# Tuning a minibinder against a Centyrin

Our starting design is a helical minibinder of 92 residues that rests mainly on the loops of its target, a synthetic Centyrin.

Target: MLPAPKNLVVSEVTEDSARLSWDDPAAFYESFLIQYQESEKVGEAIVLTVPGSERSYDLTGLKPGTEYTVSIYGVHNVYKDTNMRGLPLSAIFTTGGHHHHHH

Starting design: SQRGKNGKIAYVYAEEMKSLGVDVDKLKSKLEGKSEEEQEAVLTEYFEAAAKKSDDPDFPTVEEAKEDAKILAKHIQKAPAALDVFLEMIQQ

Predicted structure:
């Protein structure tokens, strides 16, 4: 069983973007798979892969005032299995709104 | 890539060593804080034993186990956290 990447942090959240960062101190993964969606739109995830050397990724084009769920997996090419993903590490964040709030 | 190779080695041997009931606390004490040469010798012992006992025809040979142990020991020196993660893979 492949362990999850470490210490997923969502930072620099704006109305339409967020920065993901994580650790892989063992340096075992060939790549990472990032999956994110609006939390209310189950099954409509956007999926992308980044090189295993990366420790951050900027999500862009997000809707304002919207809650997102993001997951990261380590991905490995096991000899008998072409692509094997490990356990996920997940976070939730909400983009900033354009709305003006009363108090 | 070298990153993928190190991860494959760790996974393949950890799974077999887990099924063989390897004492992880004992293994940790033999590896933790040791030189690359000492770690290679210990990993060679365990990896060769795994290769000899495996009933998987695709499992590495004893000769490949020697090279794999060298590769992982070298990686642990560069990335010490890899030891802890490798031991965790054996325990789950």
């Amino acid at each position: 069983m492949l362990p999850a990447p470490k210490n997923l942090v969502v930072s620099e959240v704006t109305e339409d973007s967020a920065r993901l960062s994580w650790d892989d101190p063992a340096a075992f993964y060939e790549s990472f798979l990032i999956q994110y969606q609006e939390s209310e739109k189950v099954g409509e995830a956007i999926v992308l892969t980044v090189p295993g050397s990366e420790r951050s990724y900027d999500l862009t084009g997000l809707k304002p005032g919207t809650e997102y769920t993001v997951s990261i997996y380590g991905v490995h090419n096991v000899y008998k299995d072409t692509n094997m993903r490990g356990l996920p590490l997940s976070a939730i964040f909400t983009t900033g709104g354009h709305h003006h709030h009363h108090h | 890539s070298q990153r993928g190779k190190n991860g494959k080695i760790a996974y393949v041997y950890a799974e077999e060593m887990k099924s063989l009931g390897v004492d992880v606390d004992k293994l940790k004490s033999k590896l933790e804080g040791k030189s690359e040469e000492e770690q290679e010798a210990v990993l060679t012992e365990y990896f060769e034993a795994a290769a000899k006992k495996s009933d998987d025809p695709d499992f590495p040979t004893v000769e490949e186990a020697k090279e794999d142990a060298k590769i992982l020991a070298k990686h642990i020196q560069k990335a010490p956290a890899a030891l802890d993660v490798f031991l965790e893979m054996i325990q789950q």

Binder helices 1, 4 and 5 gather around target F28. Helix 1 also reaches target H76, Y79 and M84, while helices 1 and 5 both meet the target's N-terminus. Every structure and binding outcome here is computed, with nothing measured.

## Step 1: S1→Q and G7→E

Problem: What happens with glutamine at the binder's N-terminus and glutamate in helix 1?

Solution: Predicted affinity decreases, so the starting design remains the running best. Binder S1 hydrogen-bonds to target E30, and G7 grazes target F28 and H76. The variant cannot be placed reliably, so its contacts offer no explanation.

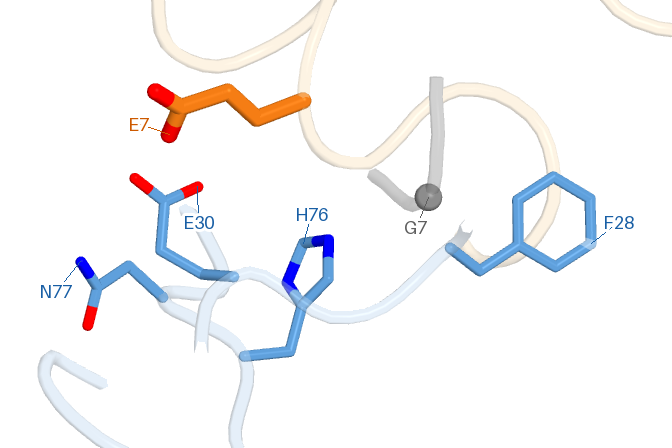
G7→E overlaid on the earlier pose near target F28, E30, H76 and N77, with the old residue gray, the new orange and the target blue. Each close-up shows one of several predicted models, with close polar atoms joined by dashes; the description keeps to bonds found in a majority of the models.

## Step 2: V85→T and Q92→M

Problem: How about threonine in helix 5 and methionine at the C-terminus?

Solution: The pair brings a predicted gain and is carried forward. Threonine keeps valine's packing against target A26 and F28. Where glutamine only brushes target M1, methionine lies against M1, P3 and L87. Covering this hydrophobic patch plausibly helps, though neither change is tested alone.

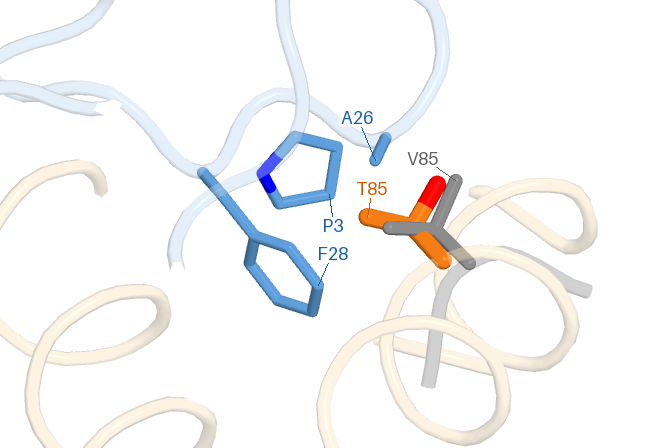
V85→T beside target P3, A26 and F28.

## Step 3: A82→L and M92→I

Problem: What do leucine in helix 5 and a terminal isoleucine do?

Solution: Predicted affinity increases greatly, giving a new running best. Leucine touches target F28 alone, where alanine also touches A26. Isoleucine adds target L2 to methionine's partners. Binder R3 shifts too, trading some packing for hydrogen bonds with target A27 and H76. Fuller burial of nonpolar surface may contribute, but this step cannot divide the credit.

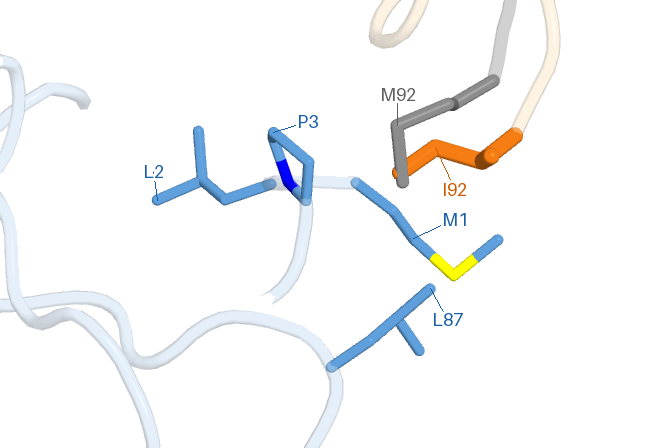
M92→I among target M1, L2, P3 and L87.

## Step 4: I92→M

Problem: What if only position 92 goes back to methionine?

Solution: The variant underperforms in silico, and isoleucine stays. Both residues contact target M1, L2, P3 and L87, so the partners do not explain the difference. Perhaps the stiffer, branched isoleucine loses less freedom on binding.

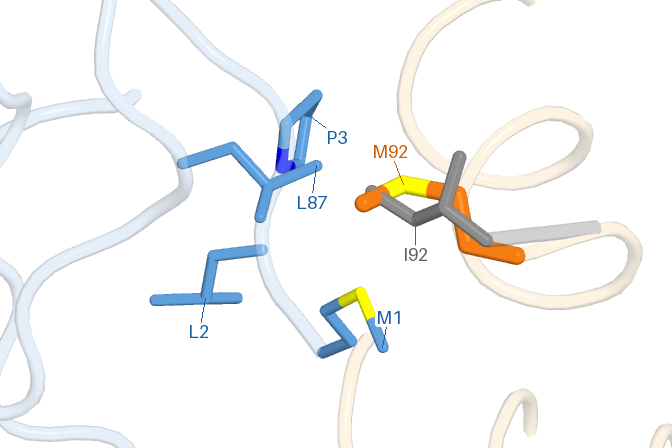
I92→M among target M1, L2, P3 and L87.

## Step 5: R3→K and G7→L

Problem: How does helix 1 respond to lysine and leucine?

Solution: These changes are expected to reduce affinity and are dropped. Leucine presses on target F28 and H76, which glycine hardly reaches. Lysine keeps arginine's hydrogen bond to the target A27 backbone but loses its contacts with F28, Y29, E30 and H76. Arginine's broad, flat tip may suit this site better, although leucine could also be responsible.

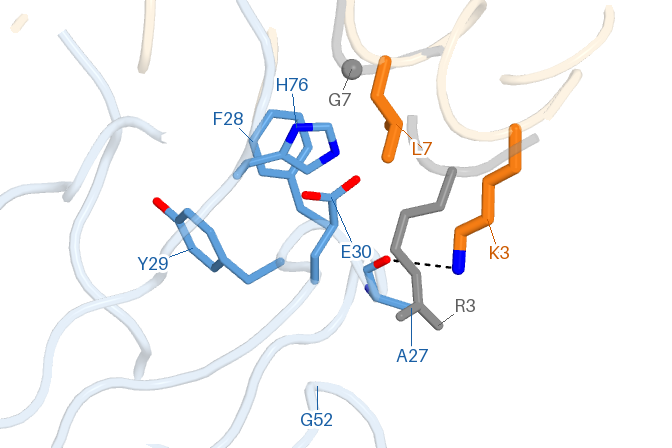
R3→K and G7→L near target A27, F28, Y29, E30 and H76.

## Step 6: Y11→P

Problem: What follows when proline replaces this helix 1 tyrosine?

Solution: A large predicted loss follows, so tyrosine stays. Its ring nestles against target L2, V78, Y79 and M84, whereas the proline variant has no trustworthy placement. Proline removes the aromatic surface and, lacking a backbone NH, probably disturbs the helix.

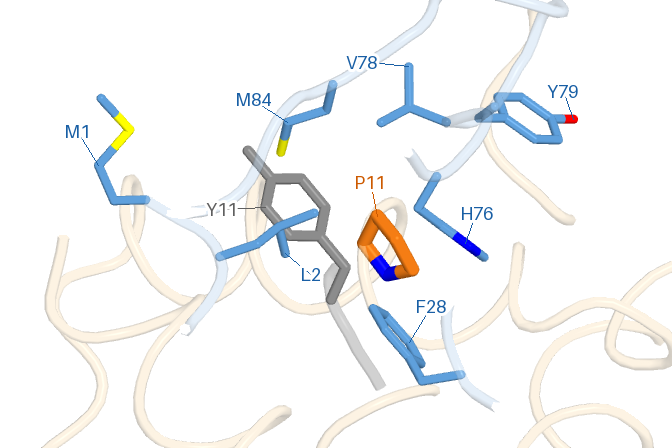
Y11→P with target L2, V78, Y79 and M84.

## Step 7: Y11→M

Problem: And methionine in the same place?

Solution: Predicted affinity decreases sharply, leaving the running best unchanged. Methionine retains target L2, V78 and M84 but misses Y79. Since methionine is comfortable in helices, the likelier cause is losing tyrosine's shape and aromatic contact.

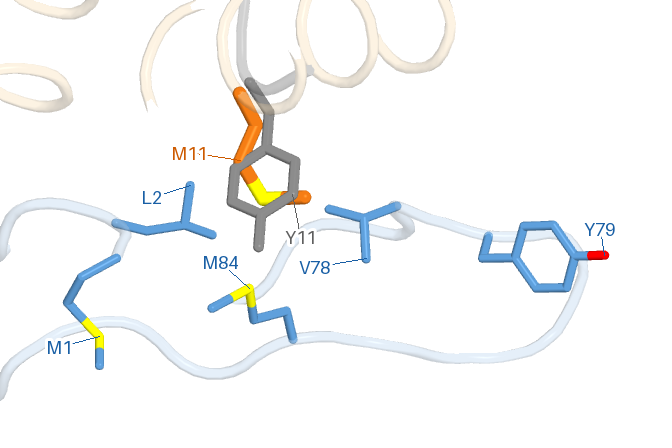
Y11→M with target L2, V78, Y79 and M84.

## Step 8: D58→R and I92→W

Problem: Suppose we reverse a loop charge and end the chain with tryptophan?

Solution: The pair underperforms badly in silico and is discarded. In the running best, D58 lightly touches target K80 and I92 covers the hydrophobic patch. The variant's pose is uncertain, so repulsion from that lysine and crowding by tryptophan remain conjectures.

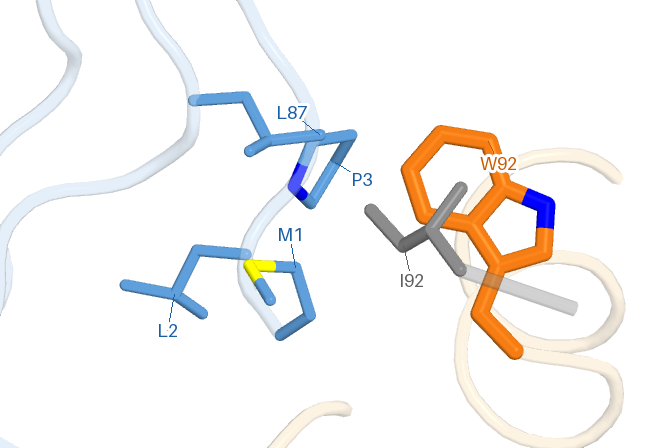
I92→W beside target M1, L2, P3 and L87.

## Step 9: A79→N

Problem: What does asparagine do in the loop before helix 5?

Solution: It is expected to enhance affinity and joins the running best. Alanine has no lasting target contact, while asparagine hydrogen-bonds to the backbone of target P25 and A26. These bonds probably explain the result: even nonpolar residues offer polar backbone atoms to a short amide.

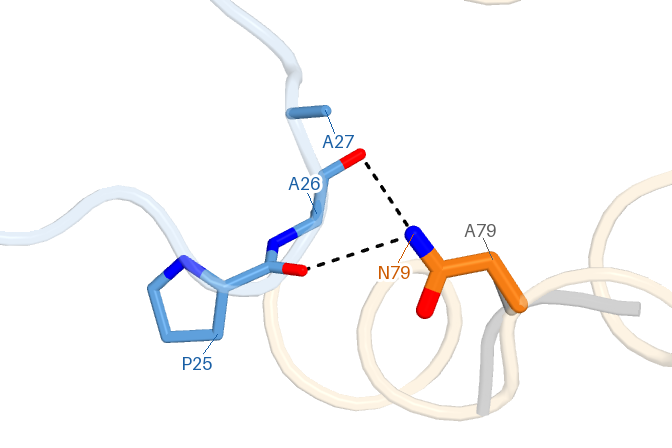
A79→N beside target P25, A26 and A27.

## Step 10: G7→F and Y11→I

Problem: What if helix 1 carries a ring at position 7 and isoleucine at 11?

Solution: The result is a predicted loss, and neither is kept. Phenylalanine turns glycine's glancing contacts into packing against target A27, F28 and H76. Isoleucine gains target F28 and H76 but gives up Y79 and M84. Salt bridges from binder K8 and D58 to target D81 and K80 also disappear. The added packing apparently fails to compensate.

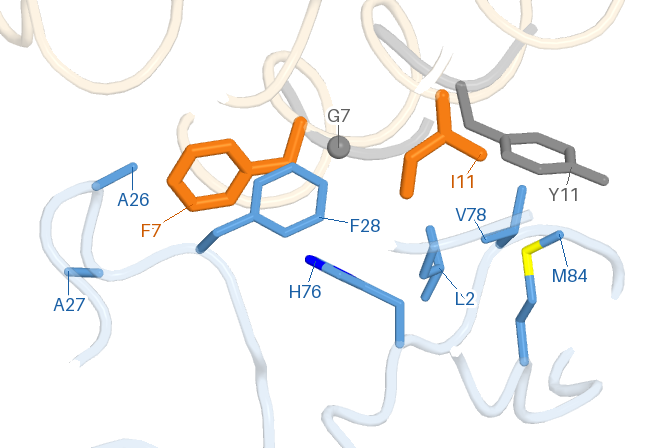
G7→F and Y11→I near target L2, A27, F28, H76 and V78.

## Step 11: D58→E and M89→L

Problem: Do two conservative changes, in a loop and in helix 5, matter?

Solution: Predicted affinity decreases, so the running best stands. Glutamate preserves the salt bridge to target K80, and leucine, like methionine, meets target L2 and F28. The contacts leave this outcome unexplained.

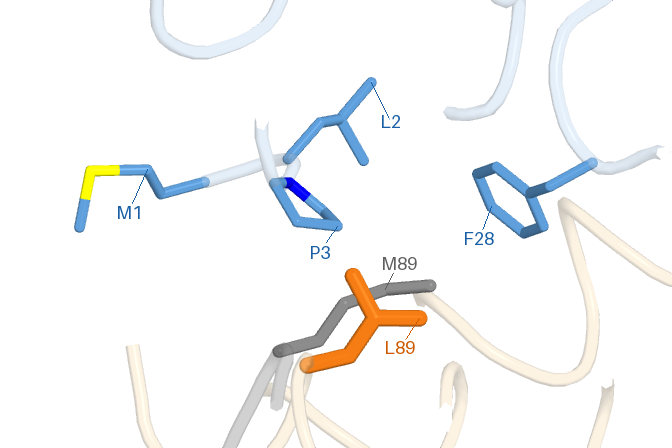
M89→L beside target M1, L2, P3 and F28.

## Step 12: Y11→W and M89→L

Problem: How does that leucine fare alongside tryptophan in helix 1?

Solution: The combination underperforms in silico and is set aside. Tryptophan holds target V78, Y79 and M84 but loses L2, while leucine adds target P3. Binder R3 leaves target F28, and binder D58 loses its salt bridge. The larger ring may unsettle the fit, but leucine could share the blame.

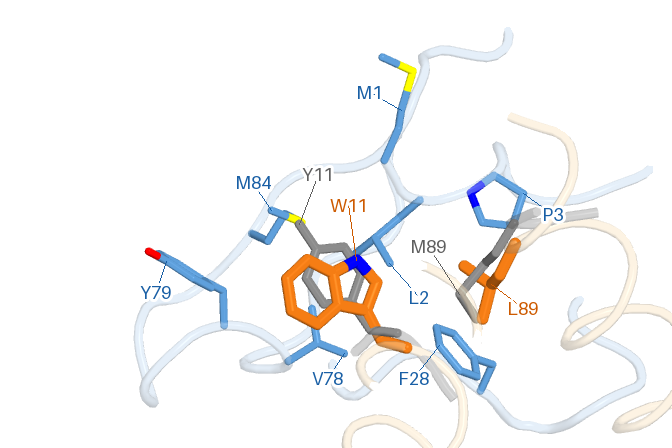
Y11→W and M89→L near target L2, P3, F28, V78, Y79 and M84.

## Step 13: R3→H and Y11→I

Problem: What about histidine and isoleucine in helix 1?

Solution: They are expected to reduce affinity greatly, and both are dropped. Histidine sustains none of arginine's contacts, and isoleucine exchanges target V78 and Y79 for F28 and H76. Binder K8 and D58 lose their salt bridges, and binder E15 its hydrogen bond to target M1. This suggests a wider loosening of the interface.

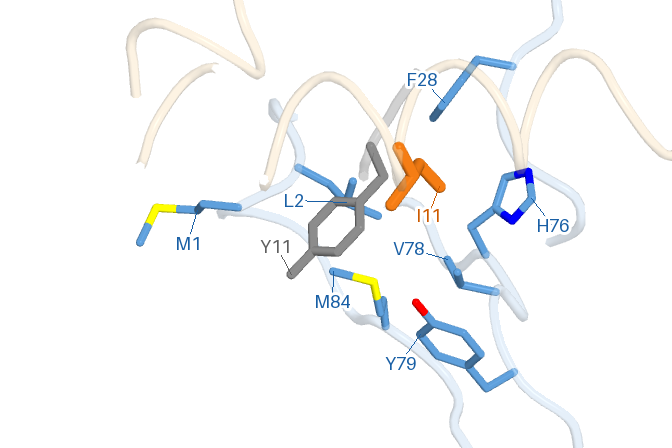
Y11→I with target L2, F28, H76, V78, Y79 and M84.

## Step 14: L82→Y

Problem: What happens when this helix 5 leucine becomes tyrosine?

Solution: The variant outperforms the running best in silico and replaces it. Tyrosine keeps leucine's contact with target F28 and adds A26, although binder R3 and A81 lose their respective packing on those residues. A broad ring plausibly covers this nonpolar loop more fully.

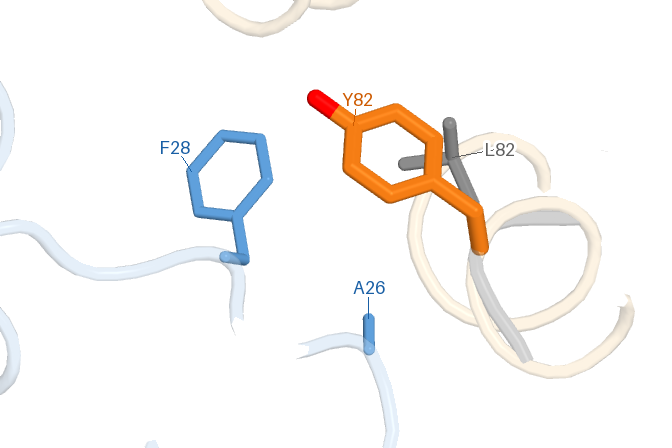
L82→Y beside target A26 and F28.

## Step 15: V12→Y and A81→W

Problem: How do additional rings in helices 1 and 5 fare?

Solution: They bring a large predicted loss and are not retained. Binder V12 has no consistent target partner, and A81 sits against target P25. Tryptophan might crowd that spot, or tyrosine might disturb the binder's fold; without a dependable pose we cannot tell.

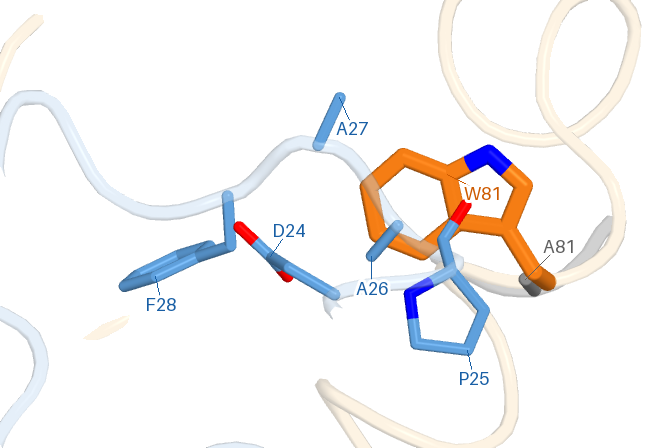
A81→W overlaid on the earlier pose near target D24, P25, A26, A27 and F28.

## Step 16: T85→M and I92→W

Problem: What comes of methionine in helix 5 with a terminal tryptophan?

Solution: Predicted affinity decreases steeply, and the running best holds. Methionine adds target A26 to threonine's contact with F28. Tryptophan merely skims target M1, abandoning isoleucine's packing on L2, P3 and L87. Uncovering that patch seems the likelier cause, though the changes are not separated.

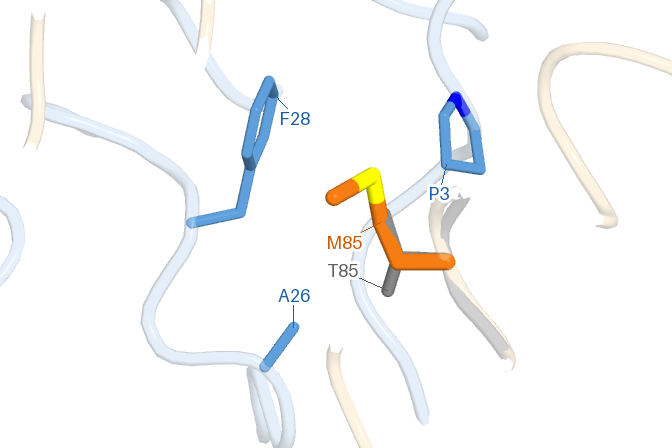
T85→M beside target P3, A26 and F28.

## What this target wants

The overall best comes from step 14. It carries A79→N, A82→Y, V85→T and Q92→I, for a large predicted gain over the start, and its interface is modelled with confidence.

Final design: SQRGKNGKIAYVYAEEMKSLGVDVDKLKSKLEGKSEEEQEAVLTEYFEAAAKKSDDPDFPTVEEAKEDAKILAKHIQKNPAYLDTFLEMIQI

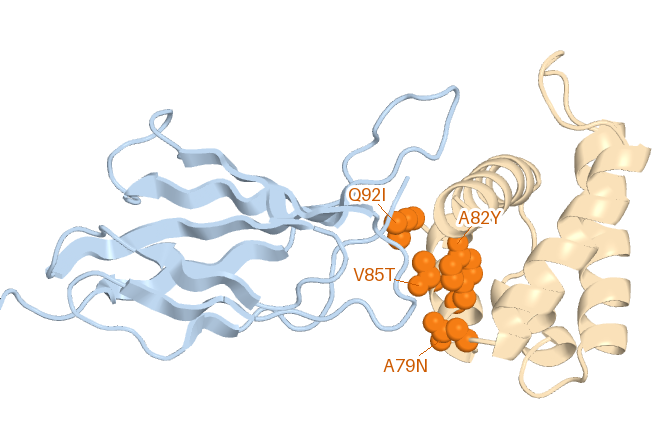
The final complex, with the target pale blue, the binder pale orange and side chains that differ from the start as orange spheres.

The predictions favor well-fitted nonpolar packing at three sites. Binder position 11 prefers tyrosine against target L2, V78, Y79 and M84; every variant replacing it underperforms in silico. Position 82 favors an aromatic ring against target A26 and F28, with binder T85 and M89 also meeting F28. Position 92 favors branched isoleucine over methionine against target M1, L2, P3 and L87.

Around these sites, the predictions favor an amide at binder position 79 for the backbone of target P25 and A26. The best model also keeps binder R3 beside target E30 and H76, and pairs binder K8, D58 and E88 with the opposite charges of target D81, K80 and K6.

They argue against replacing binder Y11 and, less firmly because those changes come in pairs, against replacing R3, G7, D58 or M89, or putting tryptophan at 81 or 92. In these models, extra packing is not enough by itself, especially when established contacts are given up for it.